User: The target is a caspase family p20 domain-containing protein from Rotaria magnacalcarata, possibly just one domain of it.

Target sequence: MTSATLRSKKRALVIGIDQYVDKASTLQTCVADAIDLGKALREIKFEISQETNCSYTRFKEMTDNFMRTIQNGDFIVFYFAGHGLQSDDKNYLLSSDYC

Starting minibinder: MLKIKVKNKNGEEEEMTIEEVAKKIEELAEKAEKEGLKYEEIELDVEEDGLVSYLFIYSSDDDDDDDVIVGLNKFKIQ

The two are predicted to dock like this:
């Protein structure tokens, strides 16, 4: 019986976006918050996937890859800081190249 | 340390530093390991300029990956 290969893991996807195409939408703290959370979670043994100021394509790649790595019994954290938009009862997380 | 707003289980907004968020996550991870906590979601809604801080936390002691997909699909990427 092996325990190491069957052990649940702690995994986090951490995204922070301050920079946007519309410069009036520039934020100040989201990248720093993402970096700080990633650092703190790594100290408590999370496997961290982290990206800052990512485009739509990169954000989608990060989420797709993250979901592909999840194993049964894992403890999962997803964190996003940036702009959101609500339209027609749908909630959107806006990537850096949202236009 | 910068603060973010999160909703608690009563729907009330709280301000937490990143350190406080990380400590909460550590507590939930320990509880999940000991007690089999299956699911908890912490989210922050839109503020003035449409700012969102969203935190989704999931833990399961069974083989159901679909709950993570459902949680992540509450929001769409644009």
């Amino acid at each position: 019986m092996t325990s190491a290969t069957l052990r649940s893991k702690k995994r986090a996807l951490v995204i922070g976006i301050d920079q946007y195409v519309d410069k009036a939408s520039t934020l100040q703290t989201c990248v720093a918050d993402a970096i700080d959370l990633g650092k703190a979670l790594r100290e408590i043994k999370f496997e961290i996937s982290q990206e800052t100021n990512c485009s739509y394509t990169r954000f989608k790649e990060m989420t797709d890859n993250f979901m592909r790595t999840i194993q049964n019994g894992d403890f999962i954290v997803f964190y996003f800081a940036g702009h959101g938009l609500q339209s027609d009862d749908k909630n959107y997380l806006l990537s850096s190249d949202y236009c | 340390m910068l603060k973010i707003k999160v909703k608690n289980k009563n729907g009330e907004e709280e301000e937490m530093t990143i350190e406080e968020v990380a400590k909460k996550i550590e507590e939930l991870a320990e509880k999940a390991e000991k007690e089999g906590l299956k699911y908890e979601e912490i989210e922050l809604d839109v503020e003035e300029d449409g700012l969102v801080s969203y935190l989704f936390i999931y833990s399961s002691d069974d083989d159901d990956d679909d709950d993570v997909i459902v949680g992540l699909n509450k929001f769409k990427i644009q």

Every structure and binding effect discussed here is computed, not measured.

The first round mutates the binder with S60V. Ser60, in a loop, only grazes target Gly73 and Asp74. Does this leave predicted binding unchanged?

Reply: Yes, essentially, so the starting design remains the parent. Val60 rests against target Ile70 and forms backbone hydrogen bonds with Gly73 and Asp74, but the added contact brings no clear benefit.

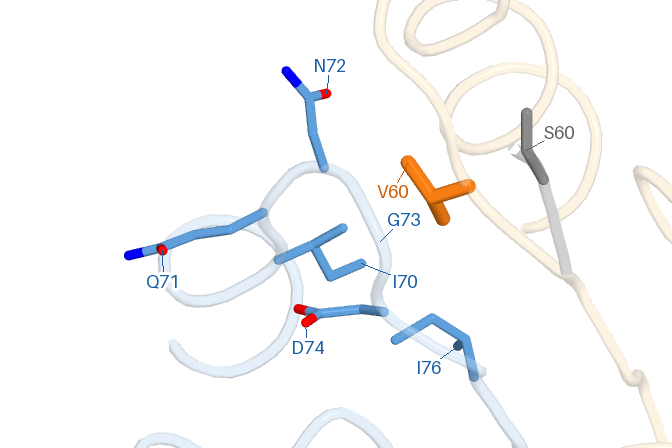
S60V near target Ile70, Gly73 and Asp74, with the old side chain gray, the new one orange and target residues blue. These views use one predicted model apiece and draw its polar contacts as dashes; a bond that most other predictions lack is treated as absent in the text.

User: Binder Val46, on the third strand, has no lasting contact with the target. Judge V46Q: does predicted binding drop?

Reply: No, it holds steady, and the parent stays. Gln46 does not engage the target either, which probably explains the tolerance.

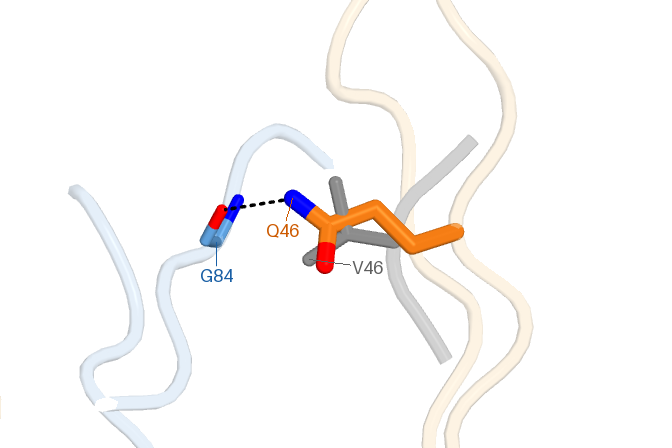
V46Q, shown with target Gly84.

User: Binder Phe56, on the fourth strand, pairs its backbone with target Phe78. What does F56V do?

Reply: Nothing notable in the prediction, so it is not kept. Val56 makes the same backbone bond, and valine suits strands, so the ring seems dispensable.

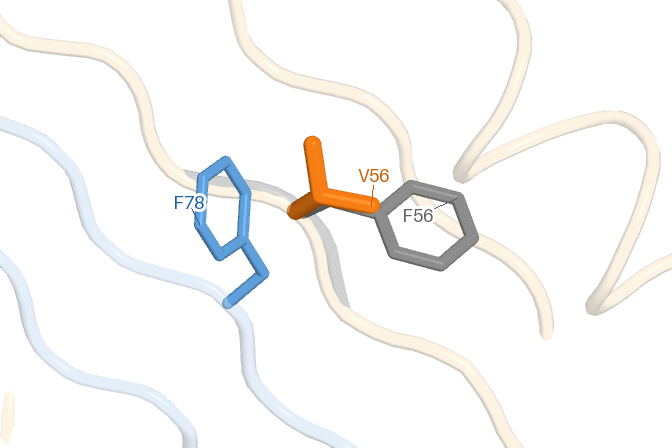
F56V beside target Phe78.

User: On that strand, binder Leu51 lies against target Gly82. Could L51R weaken the interaction?

Reply: Unlikely; it is predicted to strengthen it, and becomes the parent. Arg51 lies along target Leu27 and Cys30, hydrogen-bonds to Thr29 and Tyr79, and forms a salt bridge with Asp33. Its long, positively charged side chain reaches polar partners that leucine cannot use, apparently outweighing a lost backbone bond between binder Gly50 and target Gly84.

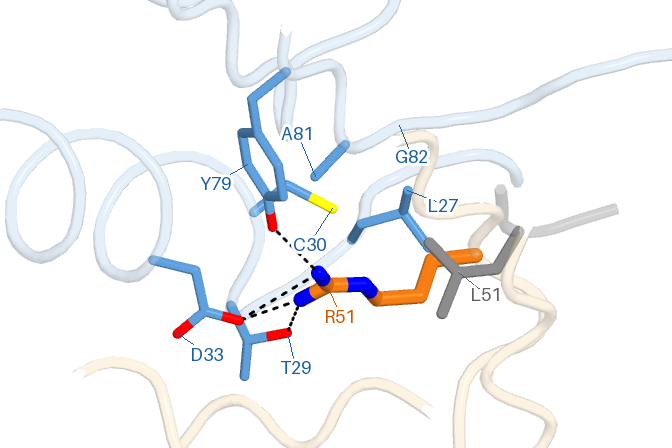
L51R among target Leu27, Thr29, Cys30, Asp33 and Tyr79.

User: Next is R51H/Y54H/F75T. Besides replacing that arginine, it changes binder Tyr54, backbone-paired with target Phe80, and binder Phe75, which touches target Asn91 and Leu93. Would it bind less well than the parent?

Reply: Yes, less well by prediction, so it is dropped. His51 still touches target Leu27 and Cys30 but loses the salt bridge and hydrogen bonds. His54 keeps its pairing and meets target Leu93, while Thr75 loses Asn91. The missing polar bonds are a plausible cause, though the mutations cannot be separated.

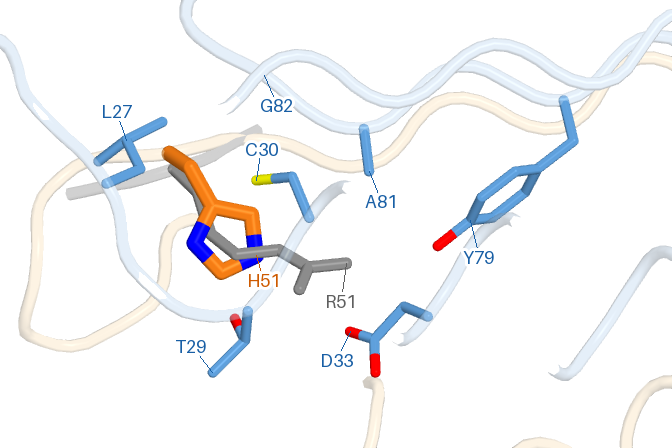
R51H with target Leu27, Cys30, Asp33 and Gly82.

User: Binder Leu2, in a loop, sits against target Asp33. Does L2R leave binding unchanged?

Reply: No, predicted binding goes up, and this is the new parent. Arg2 touches target Thr29 and forms its own salt bridge to Asp33. A positive charge likely suits that carboxylate better than a greasy side chain does.

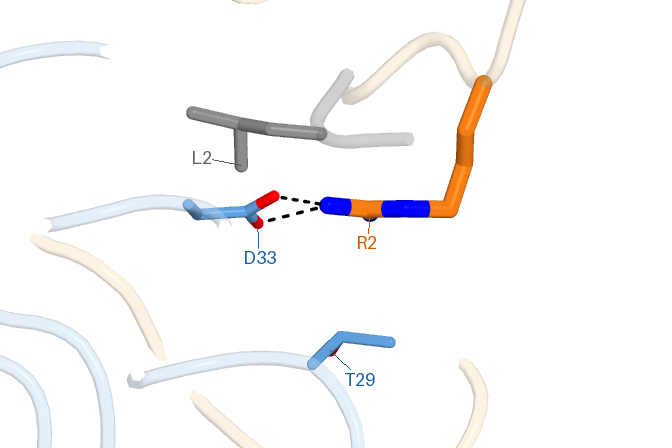
L2R near target Thr29 and Asp33, with the old binder overlaid on the new pose.

User: Judge I18R/R51M/K76R. Binder Ile18, in the first helix, contacts target Asp33, Asp36 and Leu37, and Arg51 bridges to Asp33. Binder Lys76 pairs with the target backbone at Asn91 and Leu93 and touches Lys90 and Tyr92. Does binding drop?

Reply: Yes, it drops sharply in the prediction, and the parent stands. Arg18 bridges to target Asp33 but gives up Asp36 and Leu37. Met51 keeps only the nonpolar contacts, and Arg76 still has a like charge nearby in target Lys90. Blame cannot be assigned, but the new salt bridge evidently does not cover the losses.

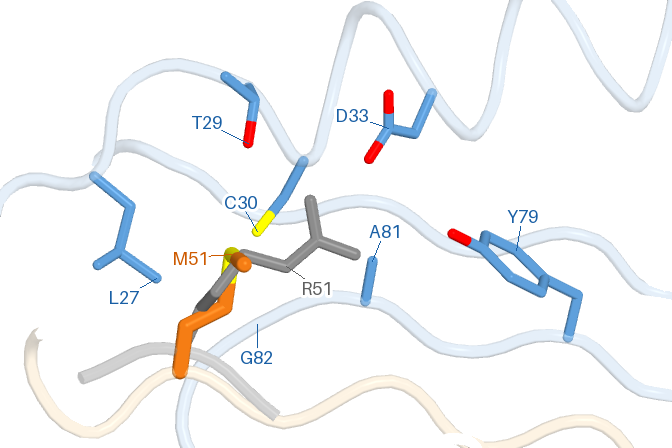
R51M with target Leu27, Thr29, Cys30, Asp33 and Tyr79.

User: In the binder, Leu44 on the third strand skims target Tyr79, Val46 touches nothing steadily, and Tyr54 pairs with target Phe80 while leaning on Asn91 and Leu93. What does L44V/V46Q/Y54A do?

Reply: It greatly strengthens predicted binding, and all three mutations carry forward. Val44 now meets target Gln86 and Asn91, while Ala54 keeps its backbone bond and nestles against Phe80. Elsewhere, binder Asp49 gains a hydrogen bond to target Thr29. Smaller side chains may let the surfaces settle together. Gln46 still makes no contact and was neutral alone, which points toward the other two without isolating either.

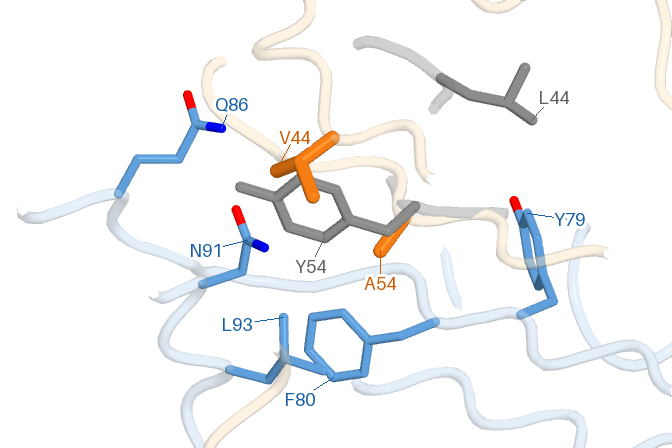
Y54A and L44V with target Tyr79, Phe80, Gln86, Asn91 and Leu93.

User: Binder Tyr58, on the fourth strand, shares a backbone hydrogen bond with target Ile76. Could Y58K weaken the interaction?

Reply: Yes, the prediction is weaker, so the tyrosine stays. Lys58 keeps that bond, although binder Asp49 loses target Thr29. The local contacts do not explain the decline; lysine may support the strand less well.

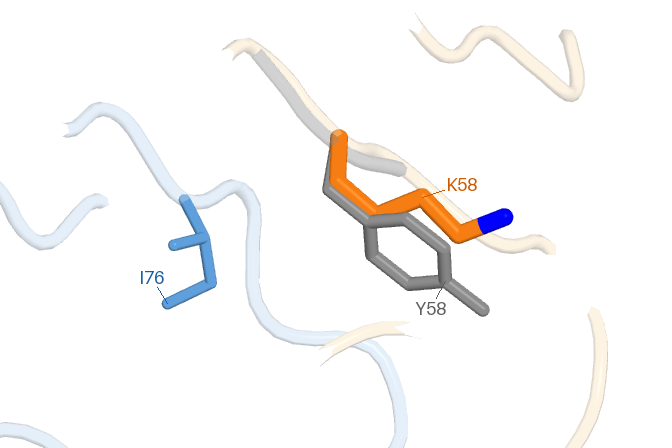
Y58K beside target Ile76.

User: E43L/Y58K/S60V combines that mutation with changes at binder Glu43, which has no regular target partner, and Ser60, which brushes target Gly73. Would it bind less well than the parent?

Reply: Yes, it is expected to, and it is set aside. Leu43 makes no contact. Lys58 and Val60 both touch target Ile76, and Val60 regains its earlier contacts, but binder Val68 loses target Ile70. Since Y58K was unfavorable alone, it is the likeliest cause.

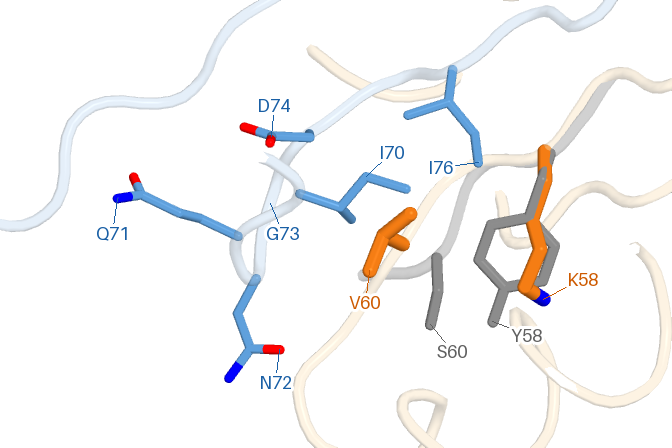
S60V and Y58K with target Ile70, Gly73, Asp74 and Ile76.

User: Binder Ser53, on the fourth strand, lightly touches target Tyr79 and Phe80. Does S53N leave binding unchanged?

Reply: Yes, it is modelled as about the same, and is not adopted. Asn53 hydrogen-bonds to target Tyr79, but binder Val44 loses target Gln86 and binder Asp49 loses target Thr29. Gains and losses may cancel.

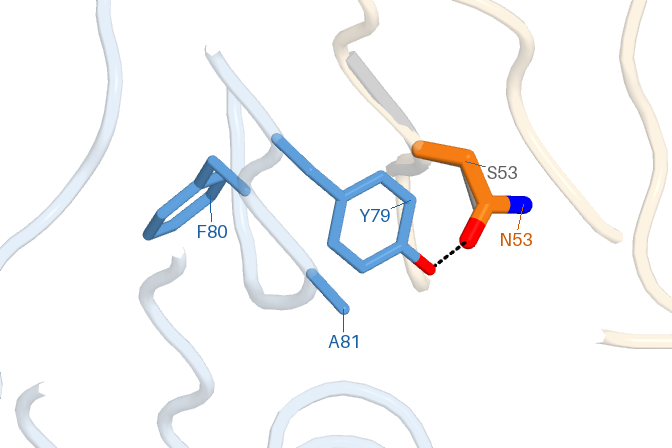
S53N with target Tyr79, Phe80 and Ala81.

User: Judge E13I/Y58K/S60V. Binder Glu13, on the second strand, does not engage the target, while Tyr58 pairs with target Ile76 and Ser60 grazes Gly73. Does binding drop?

Reply: Yes, predicted binding drops, leaving the parent in place. Ile13 finds no partner. Lys58 and Val60 again meet target Ile76, while binder Val68 loses both Ile70 and Ile76. Y58K is once more the likely liability.

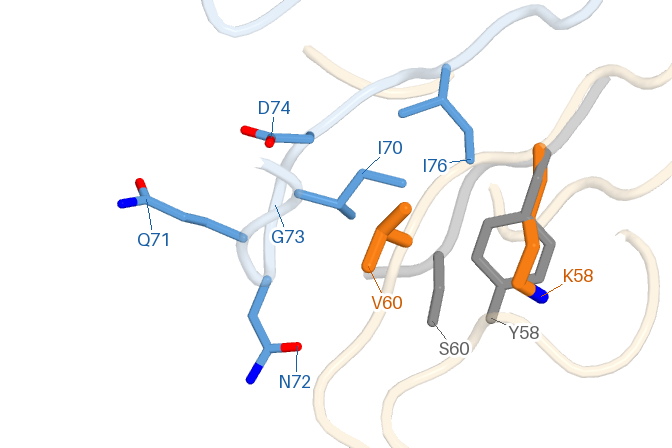
S60V and Y58K near target Ile70, Gly73, Asp74 and Ile76.

User: Binder Val21, in the first helix, just reaches target Leu37. What does V21I do?

Reply: It weakens predicted binding and is discarded. Ile21 gains no firmer hold on Leu37, and distant contacts fade, including binder Ile77 with target Thr63. The extra carbon may shift the packing, but the contacts give no clear reason.

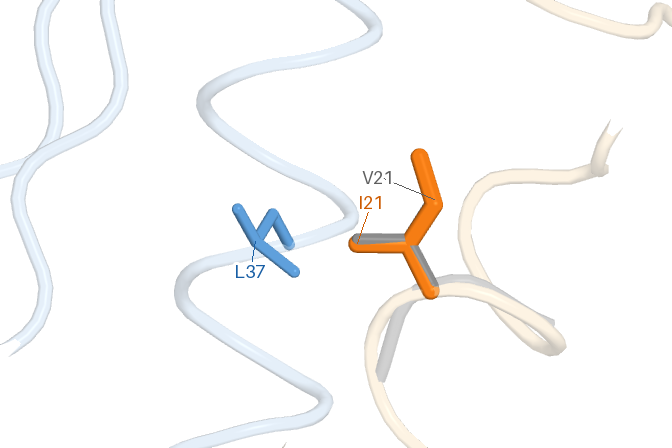
V21I beside target Leu37.

User: Binder Ile42, on the third strand, makes glancing contact with target Asn91. Could I42P weaken the interaction?

Reply: Yes, it is predicted to weaken it severely, so Ile42 stays. Pro42 has no stable target contact. Losing so light a touch should cost little; more likely, proline disrupts the binder's sheet, since it lacks a backbone NH and restricts the chain.

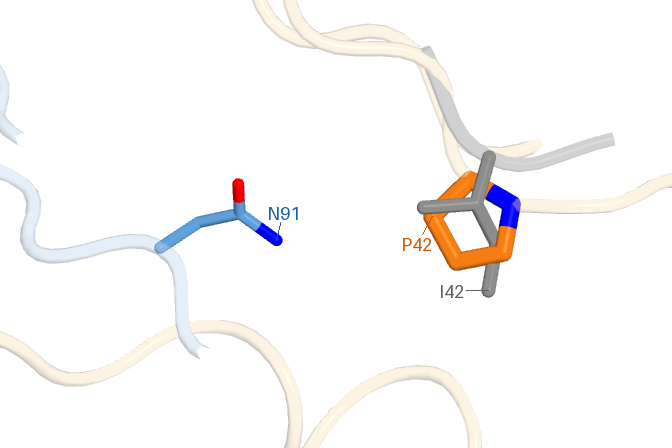
I42P near target Asn91.

User: R51E/S60V/D65I replaces binder Arg51, which bonds to target Thr29, Asp33 and Tyr79, along with Ser60 near target Gly73 and Asp65, a second-helix residue that skims target Asn72. Would it bind less well than the parent?

Reply: Yes, far less well by prediction, and it is not kept. Glu51 loses those polar bonds and brings a negative charge toward target Asp33. Val60 makes its usual backbone bonds, and Ile65 touches target Gln71 and Asn72. The charge reversal is the main suspect, though it is not isolated.

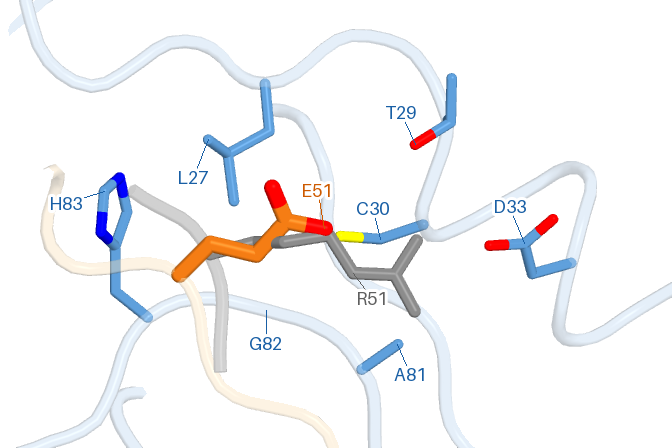
R51E with target Leu27, Thr29, Cys30 and Asp33.

User: Binder Ile57, on the fourth strand, presses against target Phe75. Does I57T leave binding unchanged?

Reply: No, computed binding falls steeply, and the parent is retained. Thr57 loses Phe75 and only brushes target Ile76 and Val77. Threonine is branched like isoleucine, but is probably too small and polar for this hydrophobic patch.

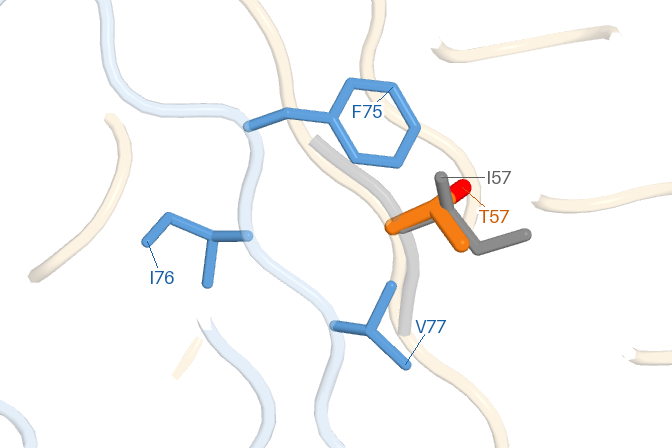
I57T with target Phe75, Ile76 and Val77.

User: Binder Ala54 touches target Phe80 and pairs with its backbone. Judge A54M: does binding drop?

Reply: Yes, the predicted drop is large, so alanine stays. Met54 keeps Phe80 and adds target Phe78, but binder Val44 and Lys74 each lose a contact with target Asn91. Bulk here seems to push neighbors out of place, consistent with the gain when Tyr54 was trimmed alongside other mutations.

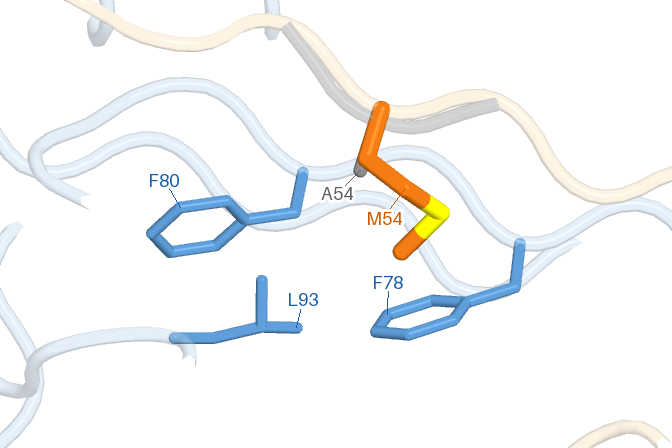
A54M with target Phe78, Phe80 and Leu93.

User: Binder Leu72, in the second helix, fits against target Met67 and Phe78. What does L72K do?

Reply: It greatly weakens predicted binding and is rejected. Lys72 holds no lasting target contact, and binder Val44 loses target Gln86 and Asn91. A charged side chain probably cannot settle into that nonpolar site.

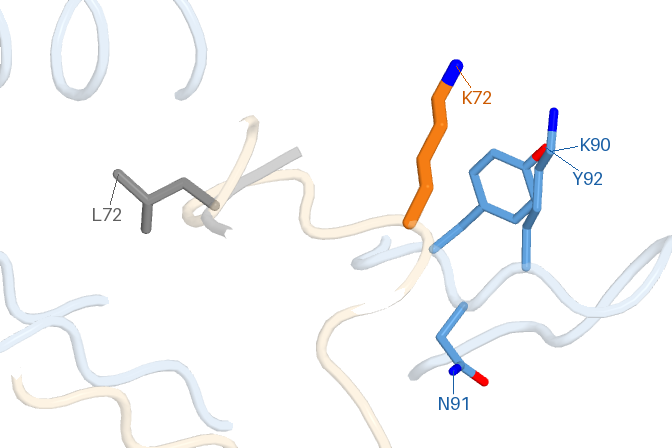
L72K with target Lys90, Asn91 and Tyr92, with the old binder overlaid on the new pose.

User: Which design comes out best overall?

Reply: The round eight design, which carries L2R/L44V/V46Q/L51R/Y54A. It is predicted to bind far better than the start, with a confidently modelled interface.

Final sequence: MRKIKVKNKNGEEEEMTIEEVAKKIEELAEKAEKEGLKYEEIEVDQEEDGRVSALFIYSSDDDDDDDVIVGLNKFKIQ

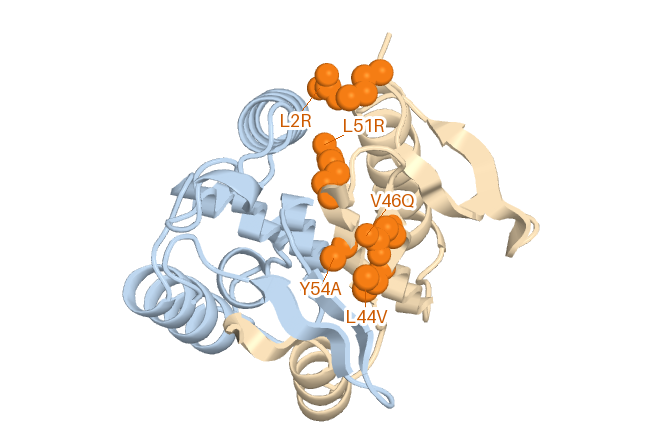
The final complex, with the target pale blue, the binder pale orange and the side chains that differ from the start as orange spheres.

User: What does this target want from a binder?

Reply: The predictions favor strand pairing backed by hydrophobic packing. Binder residues 52, 54, 56 and 58 pair with target Gly82, Phe80, Phe78 and Ile76, while binder residues 74, 76 and 78 pair along target Asn91 to Ser95. Nonpolar side chains are favored at binder Ile57, against target Phe75, and at Leu72, against target Met67 and Phe78. Binder Ile25 and Ile77 also sit in largely hydrophobic sites, though neither was varied.

Around target Asp33, the predictions favor arginine at binder positions 2 and 51. They also favor alanine at 54, which arrived together with valine at 44. Positions 46, 56 and 60 tolerate the substitutions tried.

They disfavor bulk at 54, polar or charged residues at 57 and 72, proline at 42, lysine at 58, isoleucine at 21 and, judging from combined mutations, giving up Arg51. Extra contacts alone do not ensure better predicted binding.